The starting design is a nanobody, a single antibody domain, modelled against a bacterial RNA-binding protein.

Target sequence: MVELEKVLLNLVTPMVEEANSLDVRQMPSLNENEIILYVYAKSEDVARLIGRQGSMASALRQMMSIASRIEDKKITIKFETLTL

Starting binder: QVQLQESGGGLVQPGGSLRLSCAASGSISSFLAIGWYRQPPGKQREWVATILSNGDTFYADSVKGRFAISRDNAKNTVYLQMNDLKPEDTAVYYCNAVSIFSQSWGQGTQVTVSS

The predicted pose of the binder on its target:
């Protein structure tokens, strides 16, 4: 669903300092019961989005499940620091 | 389209407290996240605090222990309690609400911390 990338982007955009470097992409999964989303950002923003002990990352995953109304699939959100 | 209006800003001495309010024209229970952001004079907007639809709260390091975000769904209002204010907290404070389809910004309220 193209809209999943947009929903996650809208959720994280106001939380980051360098929104122009922000990118969200859904990655392929061989498991039809899994959805994998990657958030790319600069290192300081990645740290902010993960939070202390991963607490913000966990909350963002929970929000995506609520927002997408997807109950029968596992949503995984991964964060990657932009290099080069 | 939901409208957001901030209030509660003002002039306060260092060490003082203010409570900001963000009133929404519609139900806030439908938003994924509502947060506070600030723009200090001559600087870019920065994140302050966020409350998620499940009630979890998150804070920027610079305000942890001093600020508290909360909400009252019956009043469609989100609050930012600011304690132990410092001159570096001087900024225009904005609220932002994120839904499935979009995000909305308020117009801002000025907070000035000065002796």
């Amino acid at each position: 669903m193209v809209e999943l990338e947009k929903v996650l982007l809208n959720l994280v955009t106001p939380m980051v300092e360098e929104a122009n470097s922000l990118d969200v992409r859904q990655m392929p999964s061989l498991n039809e019961n899994e959805i994998i989303l990657y958030v790319y950002a600069k290192s300081e923003d990645v740290a902010r989005l993960i939070g202390r002990q991963g607490s913000m990352a966990s909350a963002l995953r929970q929000m995506m499940s609520i927002a997408s109304r997807i109950e029968d699939k596992k949503i995984t959100i991964k964060f990657e620091t932009l290099t080069l | 389209q939901v409208q957001l209006q901030e209030s509660g800003g003002g002039l306060v001495q260092p060490g003082g407290s203010l409570r900001l309010s963000c009133a929404a024209s519609g139900s806030i229970s439908s938003f994924l996240a509502i947060g506070w952001y600030r723009q200090p004079p001559g600087k870019q907007r920065e994140w302050v605090a966020t409350i998620l639809s499940n009630g979890d709260t998150f804070y920027a390091d610079s305000v942890k222990g001093r600020f508290a975000i909360s909400r009252d769904n019956a009043k469609n209002t989100v609050y930012l309690q600011m304690n132990d204010l410092k001159p570096e907290d001087t900024a225009v404070y904005y609220c932002n609400a994120v839904s499935i389809f979009s995000q909305s910004w308020g117009q801002g309220t000025q907070v000035t911390v000065s002796s």

Residues are numbered sequentially along each chain, not by an antibody convention. The binder lies across a largely helical surface. Its CDR2 residues L52, N54 and F58 cover the target's S55 to M63 stretch, while L32 in CDR1 and I100 in CDR3 meet target A67. Binder V98 rests on target N10 and L11, and framework residues Y37, W47 and W105 cover the area around target P14 and M15.

Every structure and binding effect described here is computed rather than measured. Each mutant is compared with the parent sequence, the best design up to that point.

## Mutant 1: positions 32 and 103

With L32V/Q103I, the binder likely ranks above the parent sequence. The smaller V32 still touches target A67. In CDR3, Q103 only grazes the target, whereas the nonpolar I103 settles against its N10 and T13. Binder Q44 and R45 also gain hydrogen bonds to target E17 and the P14 backbone. Neither mutation can be credited alone, and both carry forward.

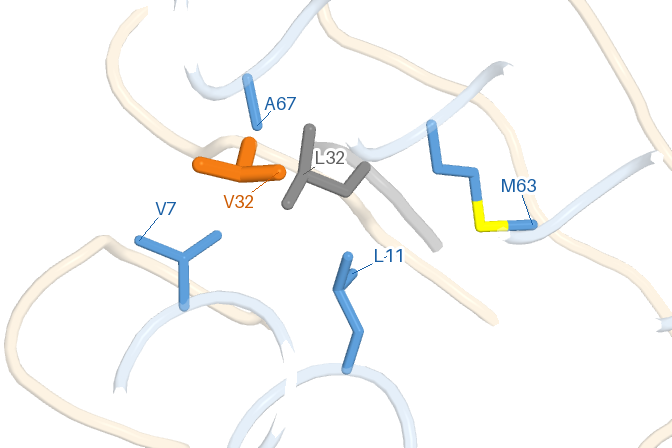
L32V near target V7, L11, M63 and A67, with the old side chain gray, the new one orange and target residues blue. Dashes in these pictures mark polar contacts in a single prediction; only those that persist from model to model count as bonds in the text.

## Mutant 2: positions 32 and 50

The V32M/T50E variant's predicted grip is far looser than before. In the parent sequence, V32 touches target A67 and T50, in CDR2, touches target M63. The mutant has no reliable pose to inspect, though placing a charged glutamate against methionine is a plausible cost.

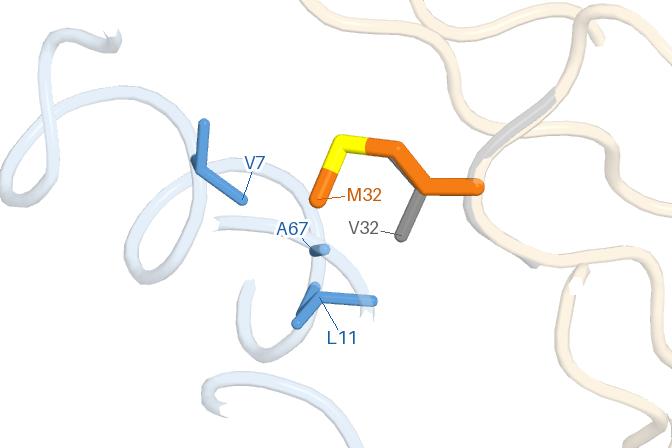
V32M laid onto the earlier pose, near target V7, L11 and A67.

## Mutant 3: position 58

For F58Q, the computed binding verdict is unfavorable. The phenylalanine covers target A59, Q62 and M63, while glutamine meets M56 and A59. The hydrogen bonds from binder Q44 and R45 also disappear. A flexible, polar side chain probably covers this helix less well than a flat ring.

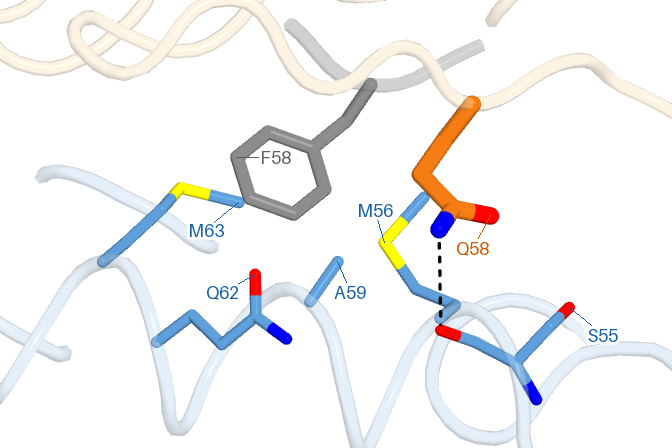
F58Q beside target M56, A59, Q62 and M63.

## Mutant 4: position 52

The binder bearing L52F is predicted to stick better than the parent sequence. Leucine touches target M63 and I66. With phenylalanine the pose shifts, and the ring nestles among target M15, M56, A59, L60 and M63. Flexible methionines mould well around aromatic rings, so filling this hydrophobic pocket likely explains the gain. F52 carries forward.

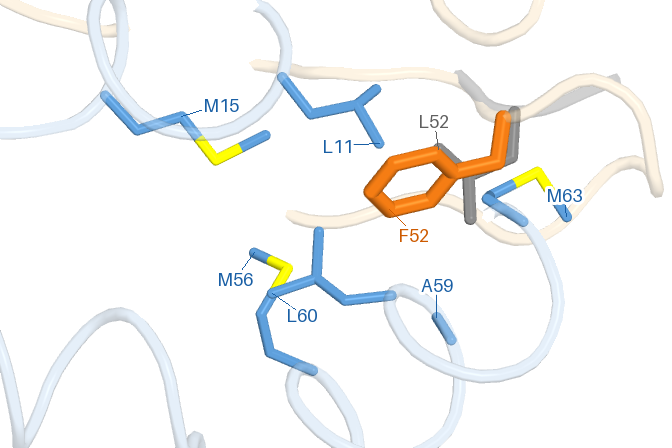
L52F among target M15, M56, A59, L60 and M63, with the old binder laid onto the new pose.

## Mutant 5: position 52

Against the parent sequence, F52D loses heavily on predicted affinity. No dependable pose emerges. Aspartate removes the ring from its methionine-rich pocket and would put a charge there, giving up water with no partner to compensate.

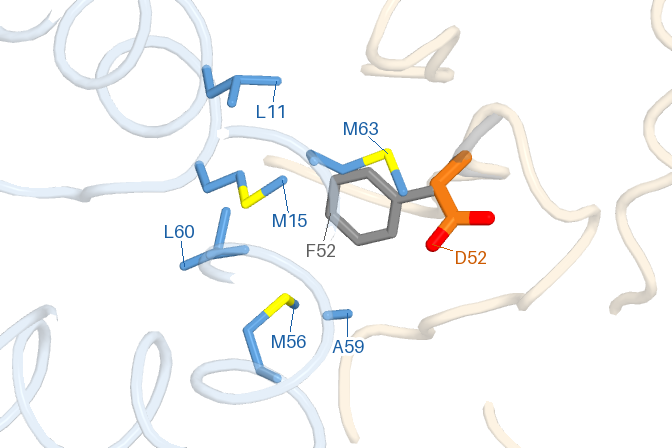
F52D laid onto the earlier pose, among target M15, M56, L60 and M63.

## Mutant 6: position 52

Once F52Q is introduced, the modelled interaction weakens sharply. The pose shifts, and glutamine leaves most of the pocket to lie on target M63 and I66, hydrogen bonding to the M63 backbone. Binder N54 loses its bond to target Q62. Even an uncharged polar group seems a poor exchange for the buried ring.

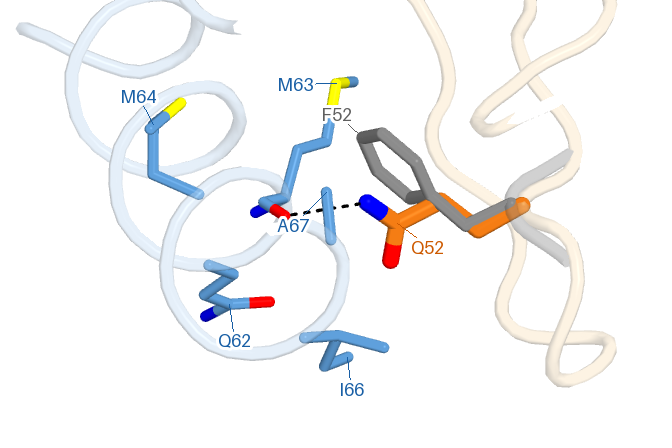
F52Q near target Q62, M63 and I66, with the old binder laid onto the new pose.

## Mutant 7: positions 100 and 102

With I100N/S102I, the binder likely ranks below the parent sequence. I100 sits against target A67, but asparagine only brushes that area. Position 102 skims target N10 as either serine or isoleucine, so CDR3 appears to surrender a nonpolar contact without making a replacement.

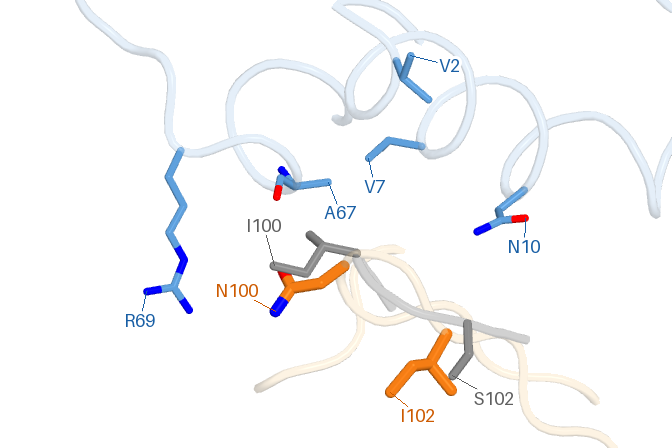
I100N/S102I near target V7, N10 and A67.

## Mutant 8: positions 33 and 100

The A33S/I100N variant's computed grip is much looser than before, and its pose is uncertain. Both mutations put polar groups where the parent sequence faces nonpolar ones: A33 lightly touches target L11, and I100 meets target A67. The fall is steeper than with I100N/S102I, hinting that serine adds a cost, though it is never tested alone.

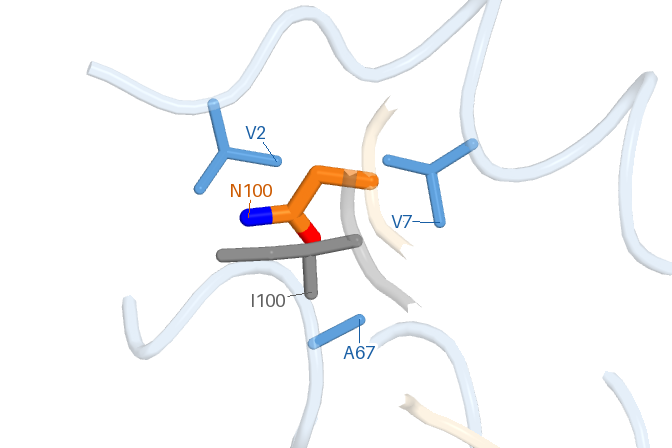
I100N near target V2, V7 and A67.

## Mutant 9: positions 50 and 103

For T50S/I103Y, the predicted verdict is strongly unfavorable. Serine lacks threonine's methyl group and nearly loses touch with target M15. Tyrosine keeps the contact I103 makes with target N10 but gives up P14. Binder Q44 also loses its bond to the target's E17 backbone. These losses may add up, but their shares cannot be separated.

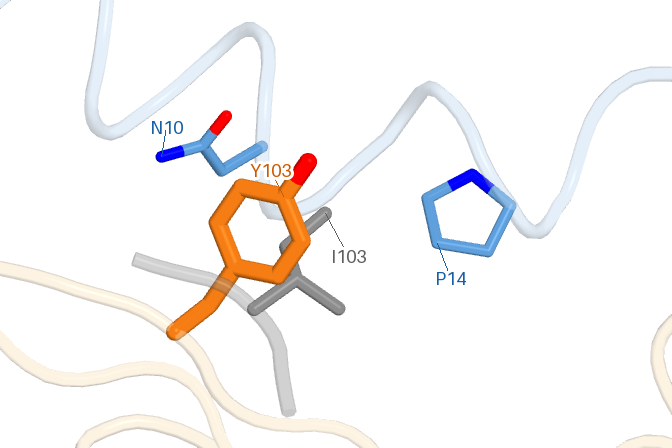
I103Y beside target N10 and P14.

## Mutant 10: positions 50 and 103

The binder bearing T50F/I103L is expected to stick about as well as the parent sequence. In a shifted pose, F50 trades target M15 for L11 and M63, while L103 keeps isoleucine's contacts with target N10 and P14. Nonpolar packing seems to be rearranged without net gain, and the parent sequence stays.

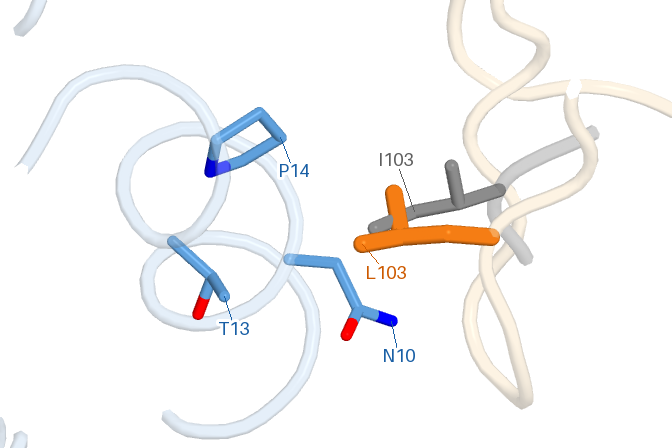
I103L beside target N10, T13 and P14.

## Mutant 11: position 33

Against the parent sequence, A33V loses on computed affinity. Valine presses on target L11, which alanine only grazes, but binder V32 loses target M63 and F52 loses target M15. The added bulk may nudge its neighbours out of place, so a new local contact need not help the whole interface.

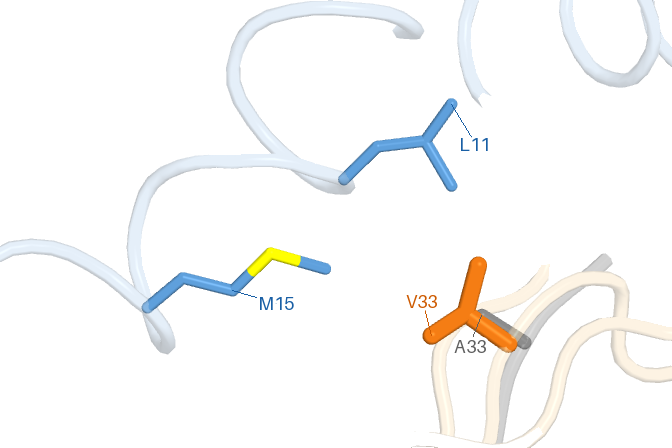
A33V beside target L11 and M15.

## Mutant 12: position 58

Once F58R is introduced, the predicted interaction weakens greatly, leaving no trustworthy pose. F58 lies over target S55, M56 and A59, which offer arginine no opposite charge. As with glutamine, losing the nonpolar ring is a likely cause.

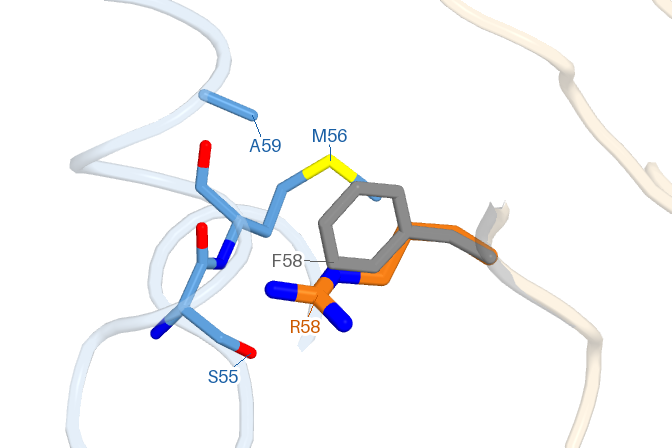
F58R laid onto the earlier pose, near target S55, M56 and A59.

## Mutant 13: positions 56 and 100

With D56Y/I100M, the binder likely ranks below the parent sequence. Position 56, in CDR2, remains at the fringe of target A59 and Q62. Methionine keeps isoleucine's contact with target A67 and also reaches V2, while binder I103 loses target P14. These contacts do not clearly explain the decline.

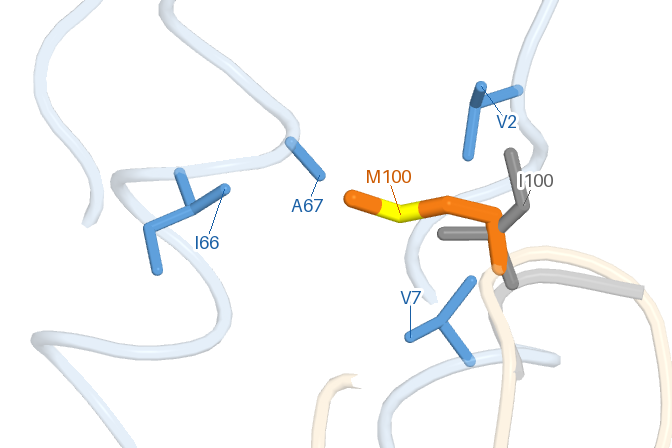
I100M near target V2, V7, I66 and A67.

## Mutant 14: positions 32 and 101

The V32L/F101W variant's predicted grip is far tighter than before. Restoring leucine moves position 32 from target L11 and M63 to M63 and I66. In CDR3, F101 scarcely meets target N10, whereas the larger tryptophan lies on M1 and V2 at the target's N-terminus. That extra hydrophobic coverage plausibly helps, although neither mutation is isolated. Both carry forward.

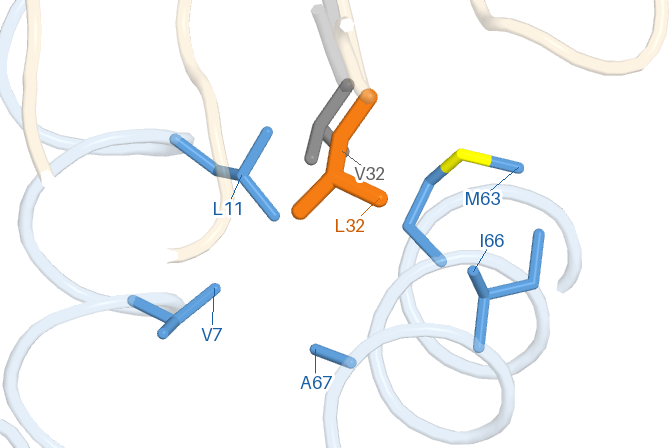
V32L among target L11, M63, I66 and A67.

## Mutant 15: positions 32 and 58

For L32F/F58A, the modelled verdict is strongly unfavorable. F32 adds target A67 to leucine's contacts, but A58 abandons target S55 and M56 and hardly reaches A59. The pose shifts, and binder F52 loses target L60. Removing the ring at 58 fits the earlier declines there, though crowding at 32 may contribute.

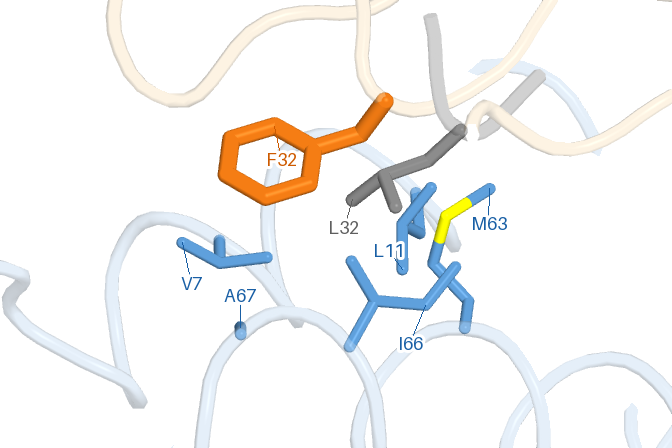
L32F among target M63, I66 and A67.

## Mutant 16: positions 98 and 100

The binder bearing V98L/I100W is predicted to stick far worse than the parent sequence. L98 meets target N10 and L11 just as valine does. W100 keeps target A67 but swaps V2 for I66, and binder L32 loses target M63. The larger side chains may disturb an already close fit.

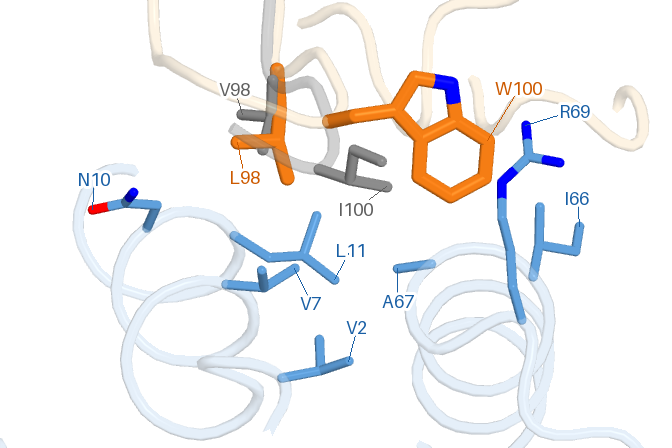
V98L/I100W near target V2, N10, L11, I66 and A67.

## What the predictions favor

The best design is mutant 14, which has a confidently modelled interface and is predicted to bind far better than the start. Its net mutations are L52F/F101W/Q103I.

Final binder: QVQLQESGGGLVQPGGSLRLSCAASGSISSFLAIGWYRQPPGKQREWVATIFSNGDTFYADSVKGRFAISRDNAKNTVYLQMNDLKPEDTAVYYCNAVSIWSISWGQGTQVTVSS

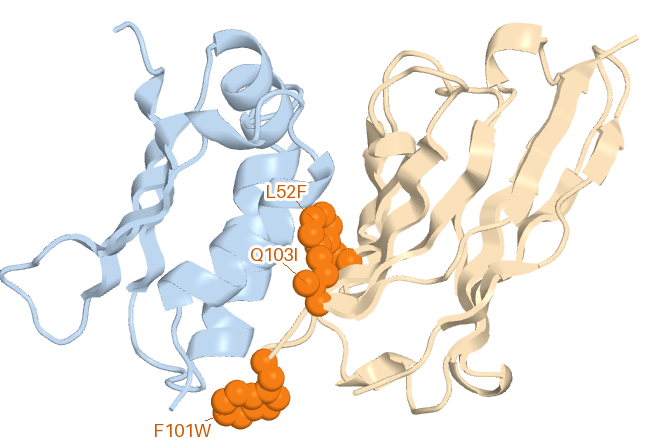
The final complex, with the target pale blue, the binder pale orange and side chains that differ from the start as orange spheres.

The predictions favor hydrophobic side chains sized to their sites. The clearest evidence is for two binder phenylalanines: F52 in the pocket formed by target M56, A59, L60 and M63, and F58 over target S55, M56 and A59.

Around them, with support mainly from paired mutations, the preferred binder has leucine at 32 against target M63 and I66, tryptophan at 101 on target M1 and V2, and an aliphatic side chain at 103 beside target N10. It keeps a small A33, T50 against target M15, and the branched V98 and I100. Framework Y37, W47 and W105, never varied, cover target P14 and M15, while binder N54 and Q44 hydrogen bond to target Q62 and the E17 backbone.

Avoid polar or charged replacements at 52 and 58, and be wary of asparagine at 100. Extra bulk at 33, or at 98 and 100 together, is also disfavored, probably because it disturbs neighbouring contacts.